Antibody Fv design against a PAC domain-containing protein

The target is a PAC domain-containing protein from Pseudomonadota, or possibly one domain of it. Its site combines helical surface, loops and nearby strands, with charged side chains lying among hydrophobic ones.

Target sequence: MINEFISKKALIAENKRLTQKIIEIEKQNQVVLDNSPVCTKIIDLDYNLQFMSASGVKALDIDDITEFYGTPYPLEFYTKSFKNDMILSLKKCHKTNEIVIHEAPIIDLNGNTLWFHSTIVPIGNDEGELDYFLVFSTDITKFKSLD

Starting Fv: VH: QVQLQQSGAELVKPGASVKLSCKASGYTFTDYSIYWVKQRPGQGLEWIGEIYAPLDKTNFNEKFKSKATLTVDKSSSTAYMQLSSLTSEDSAVYYCTRNFPVDYWGQGTLVTVSA VL: DIQMTQSPASLSVSVGETVTITCRASENIDGYVAWYQQKQGKSPQLLVYAADNLADGVPSRFSGSGSGTQYSLKINSLQSEDFGSYYCQHDGDNRWTFGGGTKLEIK

The predicted pose of the binder on its target:
Amino acid sequence: MINEFISKKALIAENKRLTQKIIEIEKQNQVVLDNSPVCTKIIDLDYNLQFMSASGVKALDIDDITEFYGTPYPLEFYTKSFKNDMILSLKKCHKTNEIVIHEAPIIDLNGNTLWFHSTIVPIGNDEGELDYFLVFSTDITKFKSLD
Amino acid sequence: QVQLQQSGAELVKPGASVKLSCKASGYTFTDYSIYWVKQRPGQGLEWIGEIYAPLDKTNFNEKFKSKATLTVDKSSSTAYMQLSSLTSEDSAVYYCTRNFPVDYWGQGTLVTVSA
Amino acid sequence: DIQMTQSPASLSVSVGETVTITCRASENIDGYVAWYQQKQGKSPQLLVYAADNLADGVPSRFSGSGSGTQYSLKINSLQSEDFGSYYCQHDGDNRWTFGGGTKLEIK
Repeated sequence: MINEFISKKALIAENKRLTQKIIEIEKQNQVVLDNSPVCTKIIDLDYNLQFMSASGVKALDIDDITEFYGTPYPLEFYTKSFKNDMILSLKKCHKTNEIVIHEAPIIDLNGNTLWFHSTIVPIGNDEGELDYFLVFSTDITKFKSLD
Repeated sequence: QVQLQQSGAELVKPGASVKLSCKASGYTFTDYSIYWVKQRPGQGLEWIGEIYAPLDKTNFNEKFKSKATLTVDKSSSTAYMQLSSLTSEDSAVYYCTRNFPVDYWGQGTLVTVSA
Repeated sequence: DIQMTQSPASLSVSVGETVTITCRASENIDGYVAWYQQKQGKSPQLLVYAADNLADGVPSRFSGSGSGTQYSLKINSLQSEDFGSYYCQHDGDNRWTFGGGTKLEIK
């Protein structure tokens, strides 16, 4: 009987160890996201924003990103044309289950033109079914000025 | 079913003010901006401004900045546009619209400014 | 602000003909153009966005094209339900500019 008589002390100690390891992993992941120049977003299958990393929040001059969690992505204050390009790319990724890449300009809340290279990645669950999208965006504005 | 239901036609005197309403249904009102568009009889479309309720943020065509005031009532999912100091040039159909990801337009409100 | 110059102002054509409406922007707008149809007594309806993408439910006889400062809406094999007014719009910033419109009349 391999599942009988596991010590309560042994289970409590293992639970505490696993909990501490989870805390350490979560902290490391947060440090990576906070210090990455790449804006990482999680978008659900209804095209709502679930997460945006610090570089995007800073670039867009957003005061409190948590107010936008659960709301439609692309965010409403993006320019209409950029929103149209992004939603087309998300739908293409959804339909094909393949990575989609595009480059487009956006005008921020202050009227500045920024160019983004965006990569949309479909993410499956443990059963291989589509679960959500990761969107990686990098500011490439300086490379556009070399023309 | 997304709908924008606008208030009824208005007949008003020069110099008065009028407040037009646009009631939204079928979606989460605070997720989207409401835009306002003017169309004089037999004329083209002219953008007035937008309001984004969650941030209480407005953006105006400079031509209308002193003419129009945009507000919302989040509890009733209703956007308002007040037009002040009315002249005959303000006689038009006024539309409200939500324009993303799919466009939805109100039916329009006719405002007639008559002495 | 961006200016949108739309031509022609009006057009009288027969059912089955092909129509092209043009819109010129005062500066490069990078494909940030929408096209609207407005039938008499009705609200505008989106036809094309981002220069060349058909809105859902729009018949395939409609198409948008262009780049830079020059954009076009094309209607192949005109149908009787297509008469009305057509407007281009720059929407590449959160300040909309409409073209002057094109009134399409069936001959």

Numbering is sequential along each chain. All structures, and all verdicts on whether a change helps or harms binding, are computed rather than measured.

In the starting Fv, heavy-chain Y32, S33 and Y52 gather around target E76, while heavy-chain N99 and light-chain Y36, Q89 and D91 make polar contacts with target K80. Each candidate is built from and compared with the template, meaning the best design so far.

The first candidate carries heavy-chain A53->T, which is predicted to be damaging. The CDR-H2 alanine has no steady contact with the target, and the threonine version yields no reliable pose, so contacts do not explain the loss.

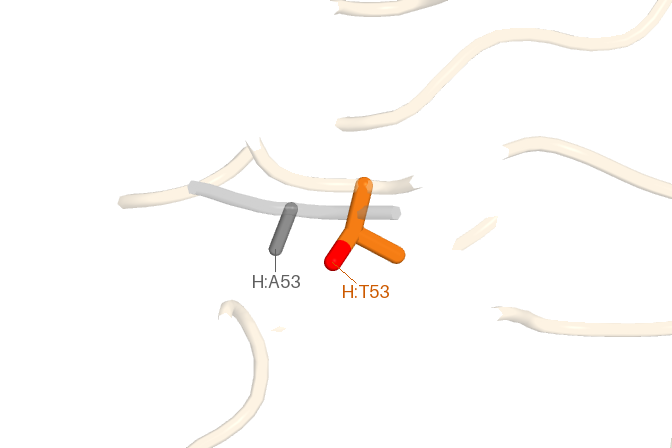
Heavy-chain A53->T, with the old side chain gray and the new one orange; target residues, blue in close-ups, are too distant to appear here. Each close-up shows one of several predicted models, with close polar atoms joined by dashes; the text goes by what most predictions agree on, which may be fewer bonds.

Pairing heavy-chain S33->I with F100->Y weakens the modelled interaction. S33 makes a backbone hydrogen bond to target E76, and F100 lies against target P74, K83, N84 and I87. Isoleucine may crowd the glutamate, or the added hydroxyl may suit the ring's surroundings poorly, but the new complex is too uncertain to tell.

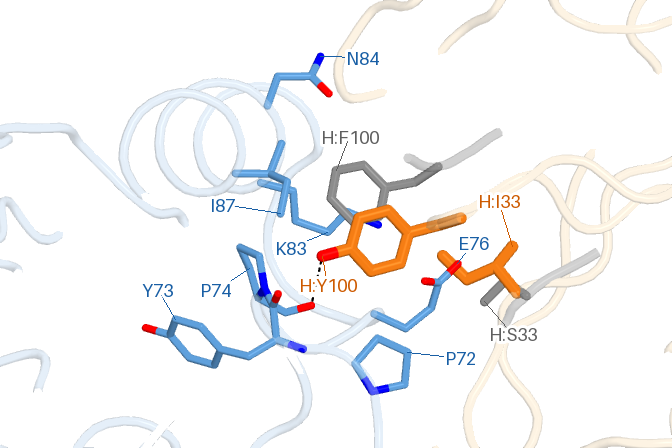
Heavy-chain S33->I and F100->Y, with target residues including P74, E76, K83, N84 and I87.

Light-chain Y32->L and G92->S together lower predicted binding. The tyrosine rests on target S81 and P105, while the glycine grazes target T79 and S81. Aromatic rings often stack well on proline, so leucine could be a poorer partner, though neither new residue can be placed with confidence.

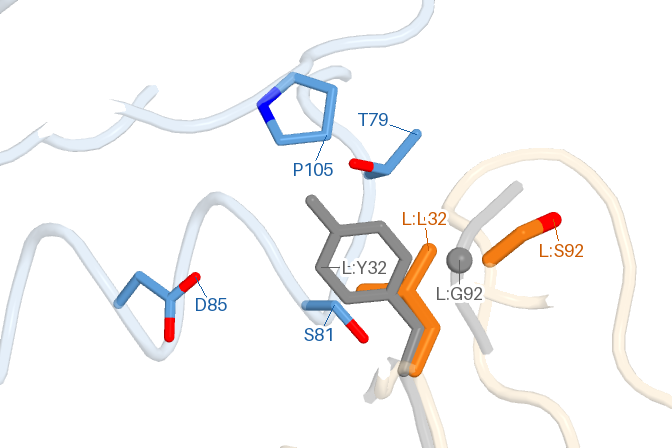
Light-chain Y32->L and G92->S, laid onto the template's pose beside target T79, S81, D85 and P105.

With light-chain Y32->F, A50->G and D93->E, the modelled interaction also gets weaker. Phenylalanine keeps the ring that meets target P105 but drops the hydroxyl. In the template, A50 only brushes target D85, as D93 does target T79 and I107. No dependable pose emerges, and the cause stays open.

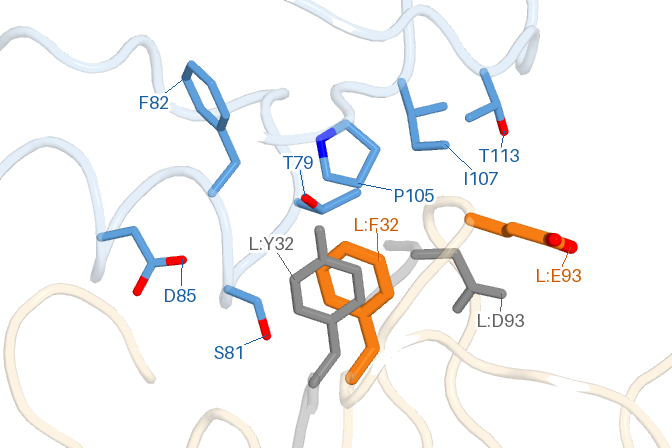
Light-chain Y32->F and D93->E, with target residues including T79, S81, D85, P105 and I107.

Heavy-chain N99->R with light-chain Y49->P is predicted to be damaging. N99 hydrogen-bonds to target K80, and Y49, a framework residue, covers target N84 and L88. The new arrangement is unresolved, but arginine could repel the lysine, and proline could distort the framework while giving up the ring's packing.

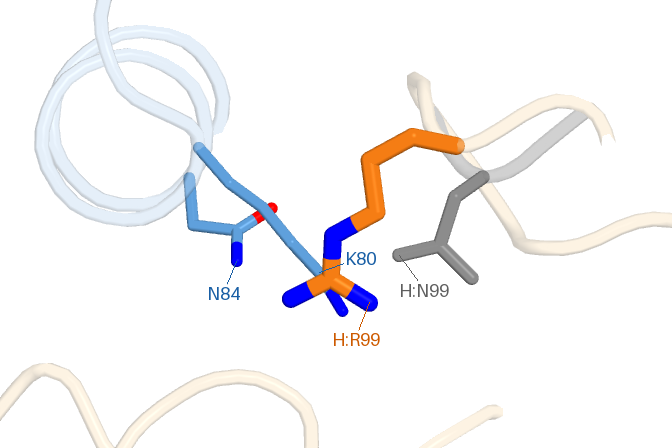
Heavy-chain N99->R, overlaid on the template's pose near target K80 and N84.

Light-chain Y49->V and W96->L make the modelled interaction much stronger. Valine keeps the contact with target L88 and gives up N84. Leucine lightly touches target K80, where tryptophan has no steady partner. Elsewhere, light-chain D91 trades its salt bridge with target K80 for a backbone-to-backbone hydrogen bond with S81 and a hydrogen bond to N84, and heavy-chain L55 leaves target F68. Less bulk may let the light chain settle against the helix, although neither change is tested alone. This candidate becomes the template.

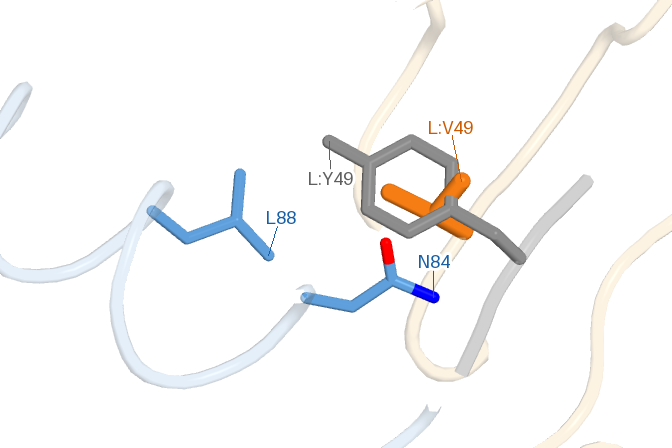
Light-chain Y49->V beside target N84 and L88.

On that template, light-chain Y32->L with G92->L is predicted to be severely damaging. Y32 now hydrogen-bonds to target D85 as well as resting on S81 and P105, and a leucine side chain cannot make that bond. Replacing the glycine may also crowd target T79 and S81. Both ideas are inferences, since the candidate has no trustworthy pose.

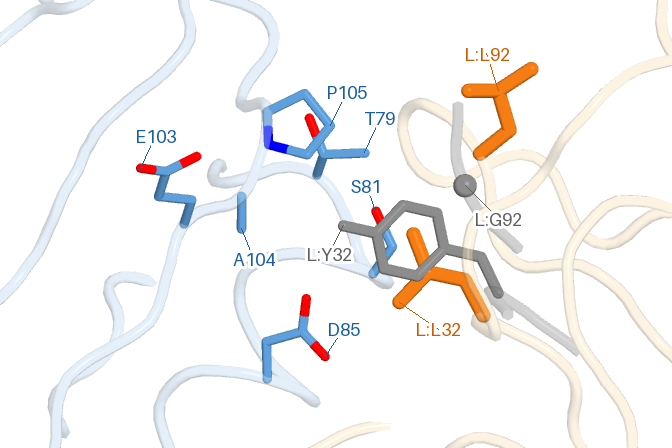
Light-chain Y32->L and G92->L, superimposed on the template's pose, with target residues including T79, S81, D85 and P105.

Combining heavy-chain S33->Q and F100->T with light-chain V49->Y sharply weakens the modelled interaction. In the template, S33 holds target E76 through both backbone and side chain, F100 meets target P74, K83 and I87, and V49 touches target L88. The replacements cannot be located reliably, so none can be singled out.

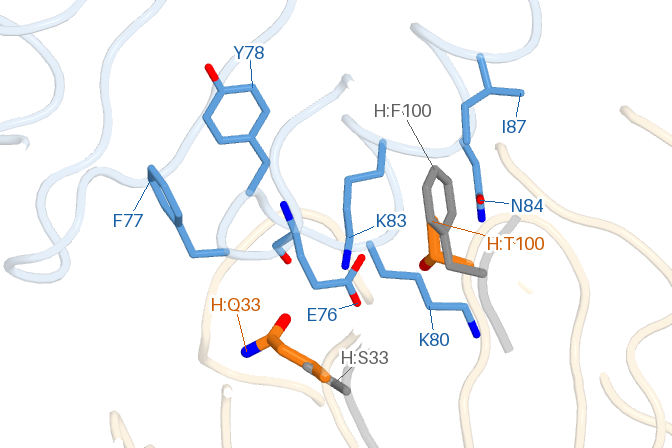
Heavy-chain S33->Q and F100->T, with target residues including E76, K80, K83, N84 and I87.

Heavy-chain Y52->N with light-chain D93->L and N94->L brings a large predicted loss. Y52 lies against target E76 and F77, whereas the light-chain pair only skims target T79 and I107. Losing aromatic packing is a plausible cost, as is making a polar loop hydrophobic, but the model settles on no clear complex.

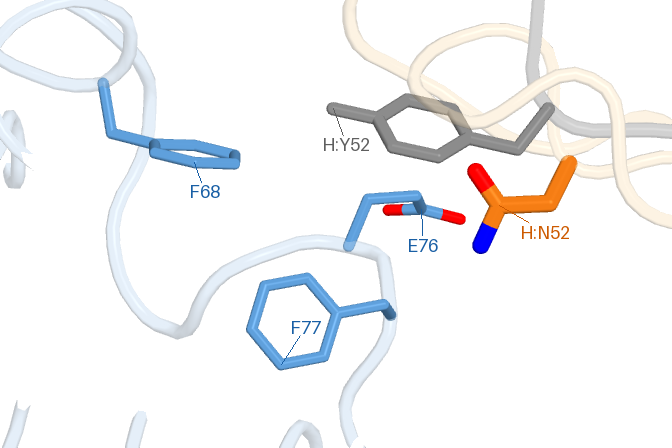
Heavy-chain Y52->N near target F68, E76 and F77.

Heavy-chain L55->Y, F100->T and V102->T leave the modelled interaction much weaker. Position 55 exchanges packing on target F77 for contact with F68 and a hydrogen bond to E67. T100 retains only target K83, and position 102 has no steady contact in either form. Heavy-chain P101 picks up target I87 and light-chain Q89 bonds to target K80, but heavy-chain S33 loses its side-chain bond to target E76 and heavy-chain Y52 leaves target F77. A looser hold on that loop may outweigh the gains.

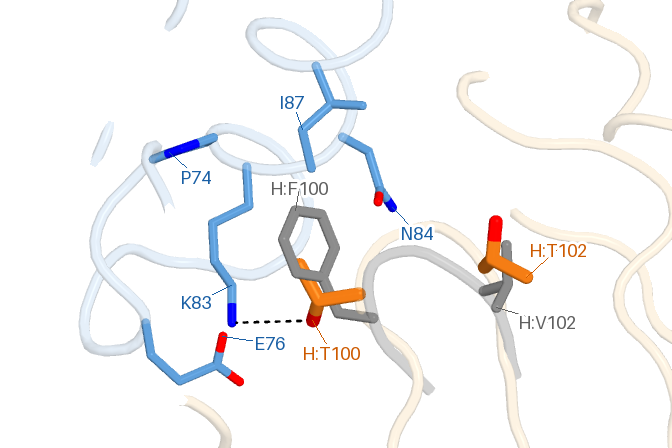
Heavy-chain F100->T and V102->T with target P74, E76, K83, N84 and I87.

Heavy-chain P54->R with F100->T is predicted to be advantageous. Where proline has no steady contact, arginine reaches the backbone of target E67 with a hydrogen bond and lies against F68. T100 again keeps only target K83. Heavy-chain L55 shifts from target F77 to F68, light-chain Q89 bonds to target K80, and light-chain Y32 loses its bond to target D85. A long hydrogen-bond donor seems suited to this acidic, aromatic patch, though its effect is not isolated. Both changes enter the template.

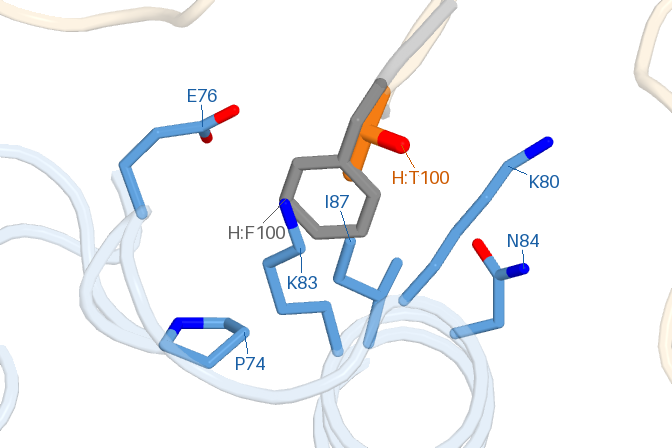
Heavy-chain F100->T among target P74, E76, K80, K83, N84 and I87.

With heavy-chain S33->V and Y35->P, predicted binding falls steeply. Valine preserves the packing and backbone bond with target E76 but lacks serine's hydroxyl bond. Proline loses the tyrosine's marginal contact with target E76 and K83, while light-chain D91 gains packing on target S81. These differences are modest for so large a loss, which suggests that proline may also disturb the structure supporting CDR-H1.

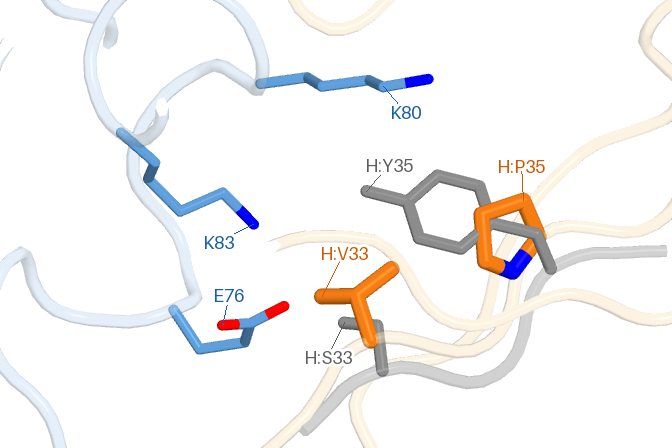
Heavy-chain S33->V and Y35->P beside target E76, K80 and K83.

Heavy-chain N99->M, made alone, strengthens the modelled interaction. In this template the asparagine hardly reaches target K80, whereas methionine packs against it. Light-chain D91 also gains packing and a backbone hydrogen bond with target S81. Lysine has a long hydrocarbon stem below its charge, and a flexible nonpolar side chain probably fits along it. M99 is carried forward.

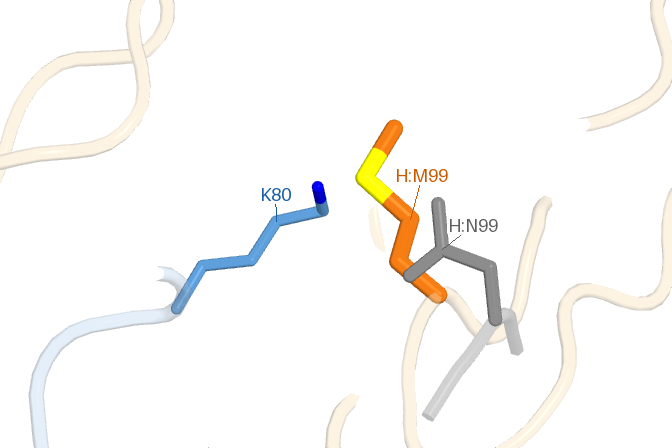
Heavy-chain N99->M next to target K80.

Heavy-chain A53->T with light-chain V49->Y and R95->K is predicted to be advantageous. Unlike alanine, T53 engages target E76, hydrogen-bonding through backbone and side chain. The restored Y49 spans target N84 and L88, where valine by now touches only N84. Position 95 has no steady contact before or after.

Around them, heavy-chain Y52 gains target L109, and heavy-chain R54 adds packing on target E67 and a backbone bond to E76. Heavy-chain Y32 loses its packing on that glutamate and heavy-chain S33 its hydrogen bonds, so target E76 appears to pass from CDR-H1 to CDR-H2. Since A53->T alone is predicted to harm the starting Fv, its value likely depends on its surroundings. All three changes join the template.

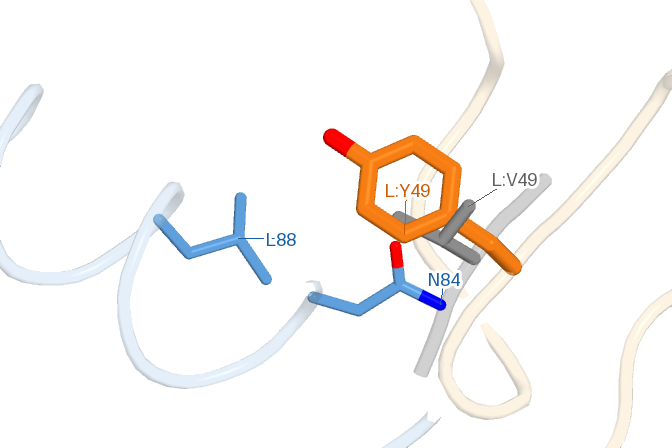
Light-chain V49->Y beside target N84 and L88.

Heavy-chain L55->N with light-chain Y32->R and Q89->L weakens the modelled interaction. L55 sits against target F68, F77 and L109 and makes a backbone bond to E76, and asparagine keeps none of this. R32 still meets target S81 and P105 but lacks the bond to D85 that tyrosine makes in this template. L89 forfeits the hydrogen bond to target K80. Heavy-chain Y52 also leaves target L109, while heavy-chain S33 returns to target E76. Any of these losses could contribute.

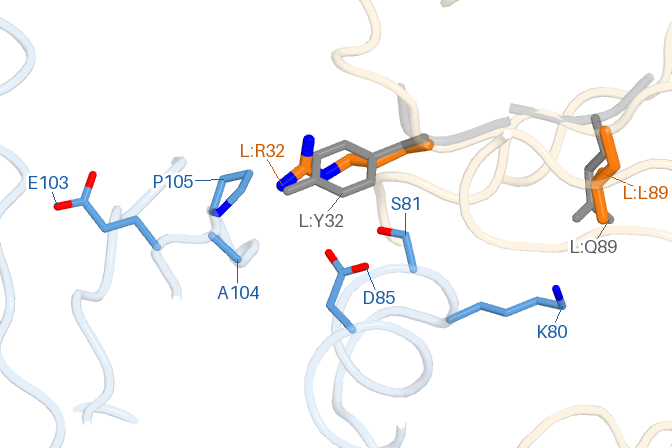
Light-chain Y32->R and Q89->L, with target residues including K80, S81, D85 and P105.

Heavy-chain Y32->V and S33->G are together predicted to be damaging. Valine gives up the tyrosine's packing on target P72 and only grazes E76. Glycine makes a backbone bond to target E76, which the serine now scarcely touches, but this apparently does not make up for the lost ring or a more flexible loop.

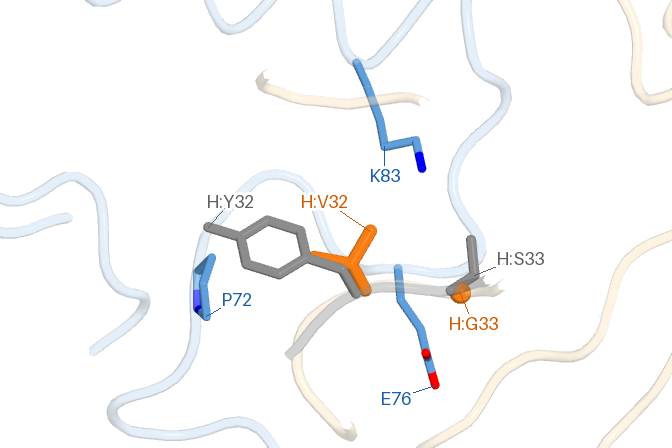
Heavy-chain Y32->V and S33->G with target P72, E76 and K83.

The best design overall carries heavy-chain A53->T, P54->R, N99->M and F100->T with light-chain R95->K and W96->L, and light-chain position 49 is back to tyrosine. It is predicted to bind much more strongly than the starting Fv, and its interface is modelled with confidence.

Final Fv: VH: QVQLQQSGAELVKPGASVKLSCKASGYTFTDYSIYWVKQRPGQGLEWIGEIYTRLDKTNFNEKFKSKATLTVDKSSSTAYMQLSSLTSEDSAVYYCTRMTPVDYWGQGTLVTVSA VL: DIQMTQSPASLSVSVGETVTITCRASENIDGYVAWYQQKQGKSPQLLVYAADNLADGVPSRFSGSGSGTQYSLKINSLQSEDFGSYYCQHDGDNKLTFGGGTKLEIK

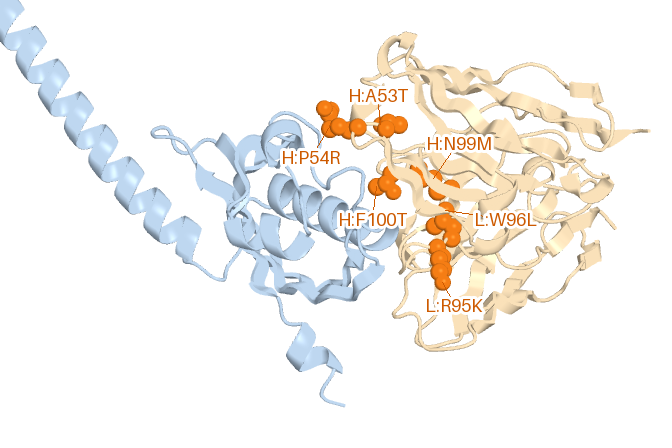
The whole final complex, with the target pale blue, the binder pale orange and side chains that differ from the start as orange spheres.

The predictions favor a CDR-H2 that offers hydrogen bonds to target E76 and nonpolar surface to target F68, F77 and L109. On the heavy chain, that means an aromatic ring at 52, a small hydroxyl side chain at 53, a long donor at 54 reaching target E67, and leucine at 55. Around target K80 they favor nonpolar packing from heavy-chain M99, the only gain traced to a single change, with polar partners at light-chain Q89 and D91. Tyrosines complete the interface: heavy-chain Y32 on target P72, light-chain Y32 on target S81, D85 and P105, and light-chain Y49 on target N84 and L88, though valine can also serve there. The smaller heavy-chain T100 and light-chain L96 fit in the combinations retained.

The predictions disfavor candidates that replace Y32 on either chain, put asparagine at heavy-chain 52 or 55, enlarge heavy-chain S33 or light-chain G92, bring arginine beside target K80, or place proline at heavy-chain 35 or light-chain 49. These warnings all come from combined changes, and a change that accompanies a predicted loss on one template can accompany a gain on another.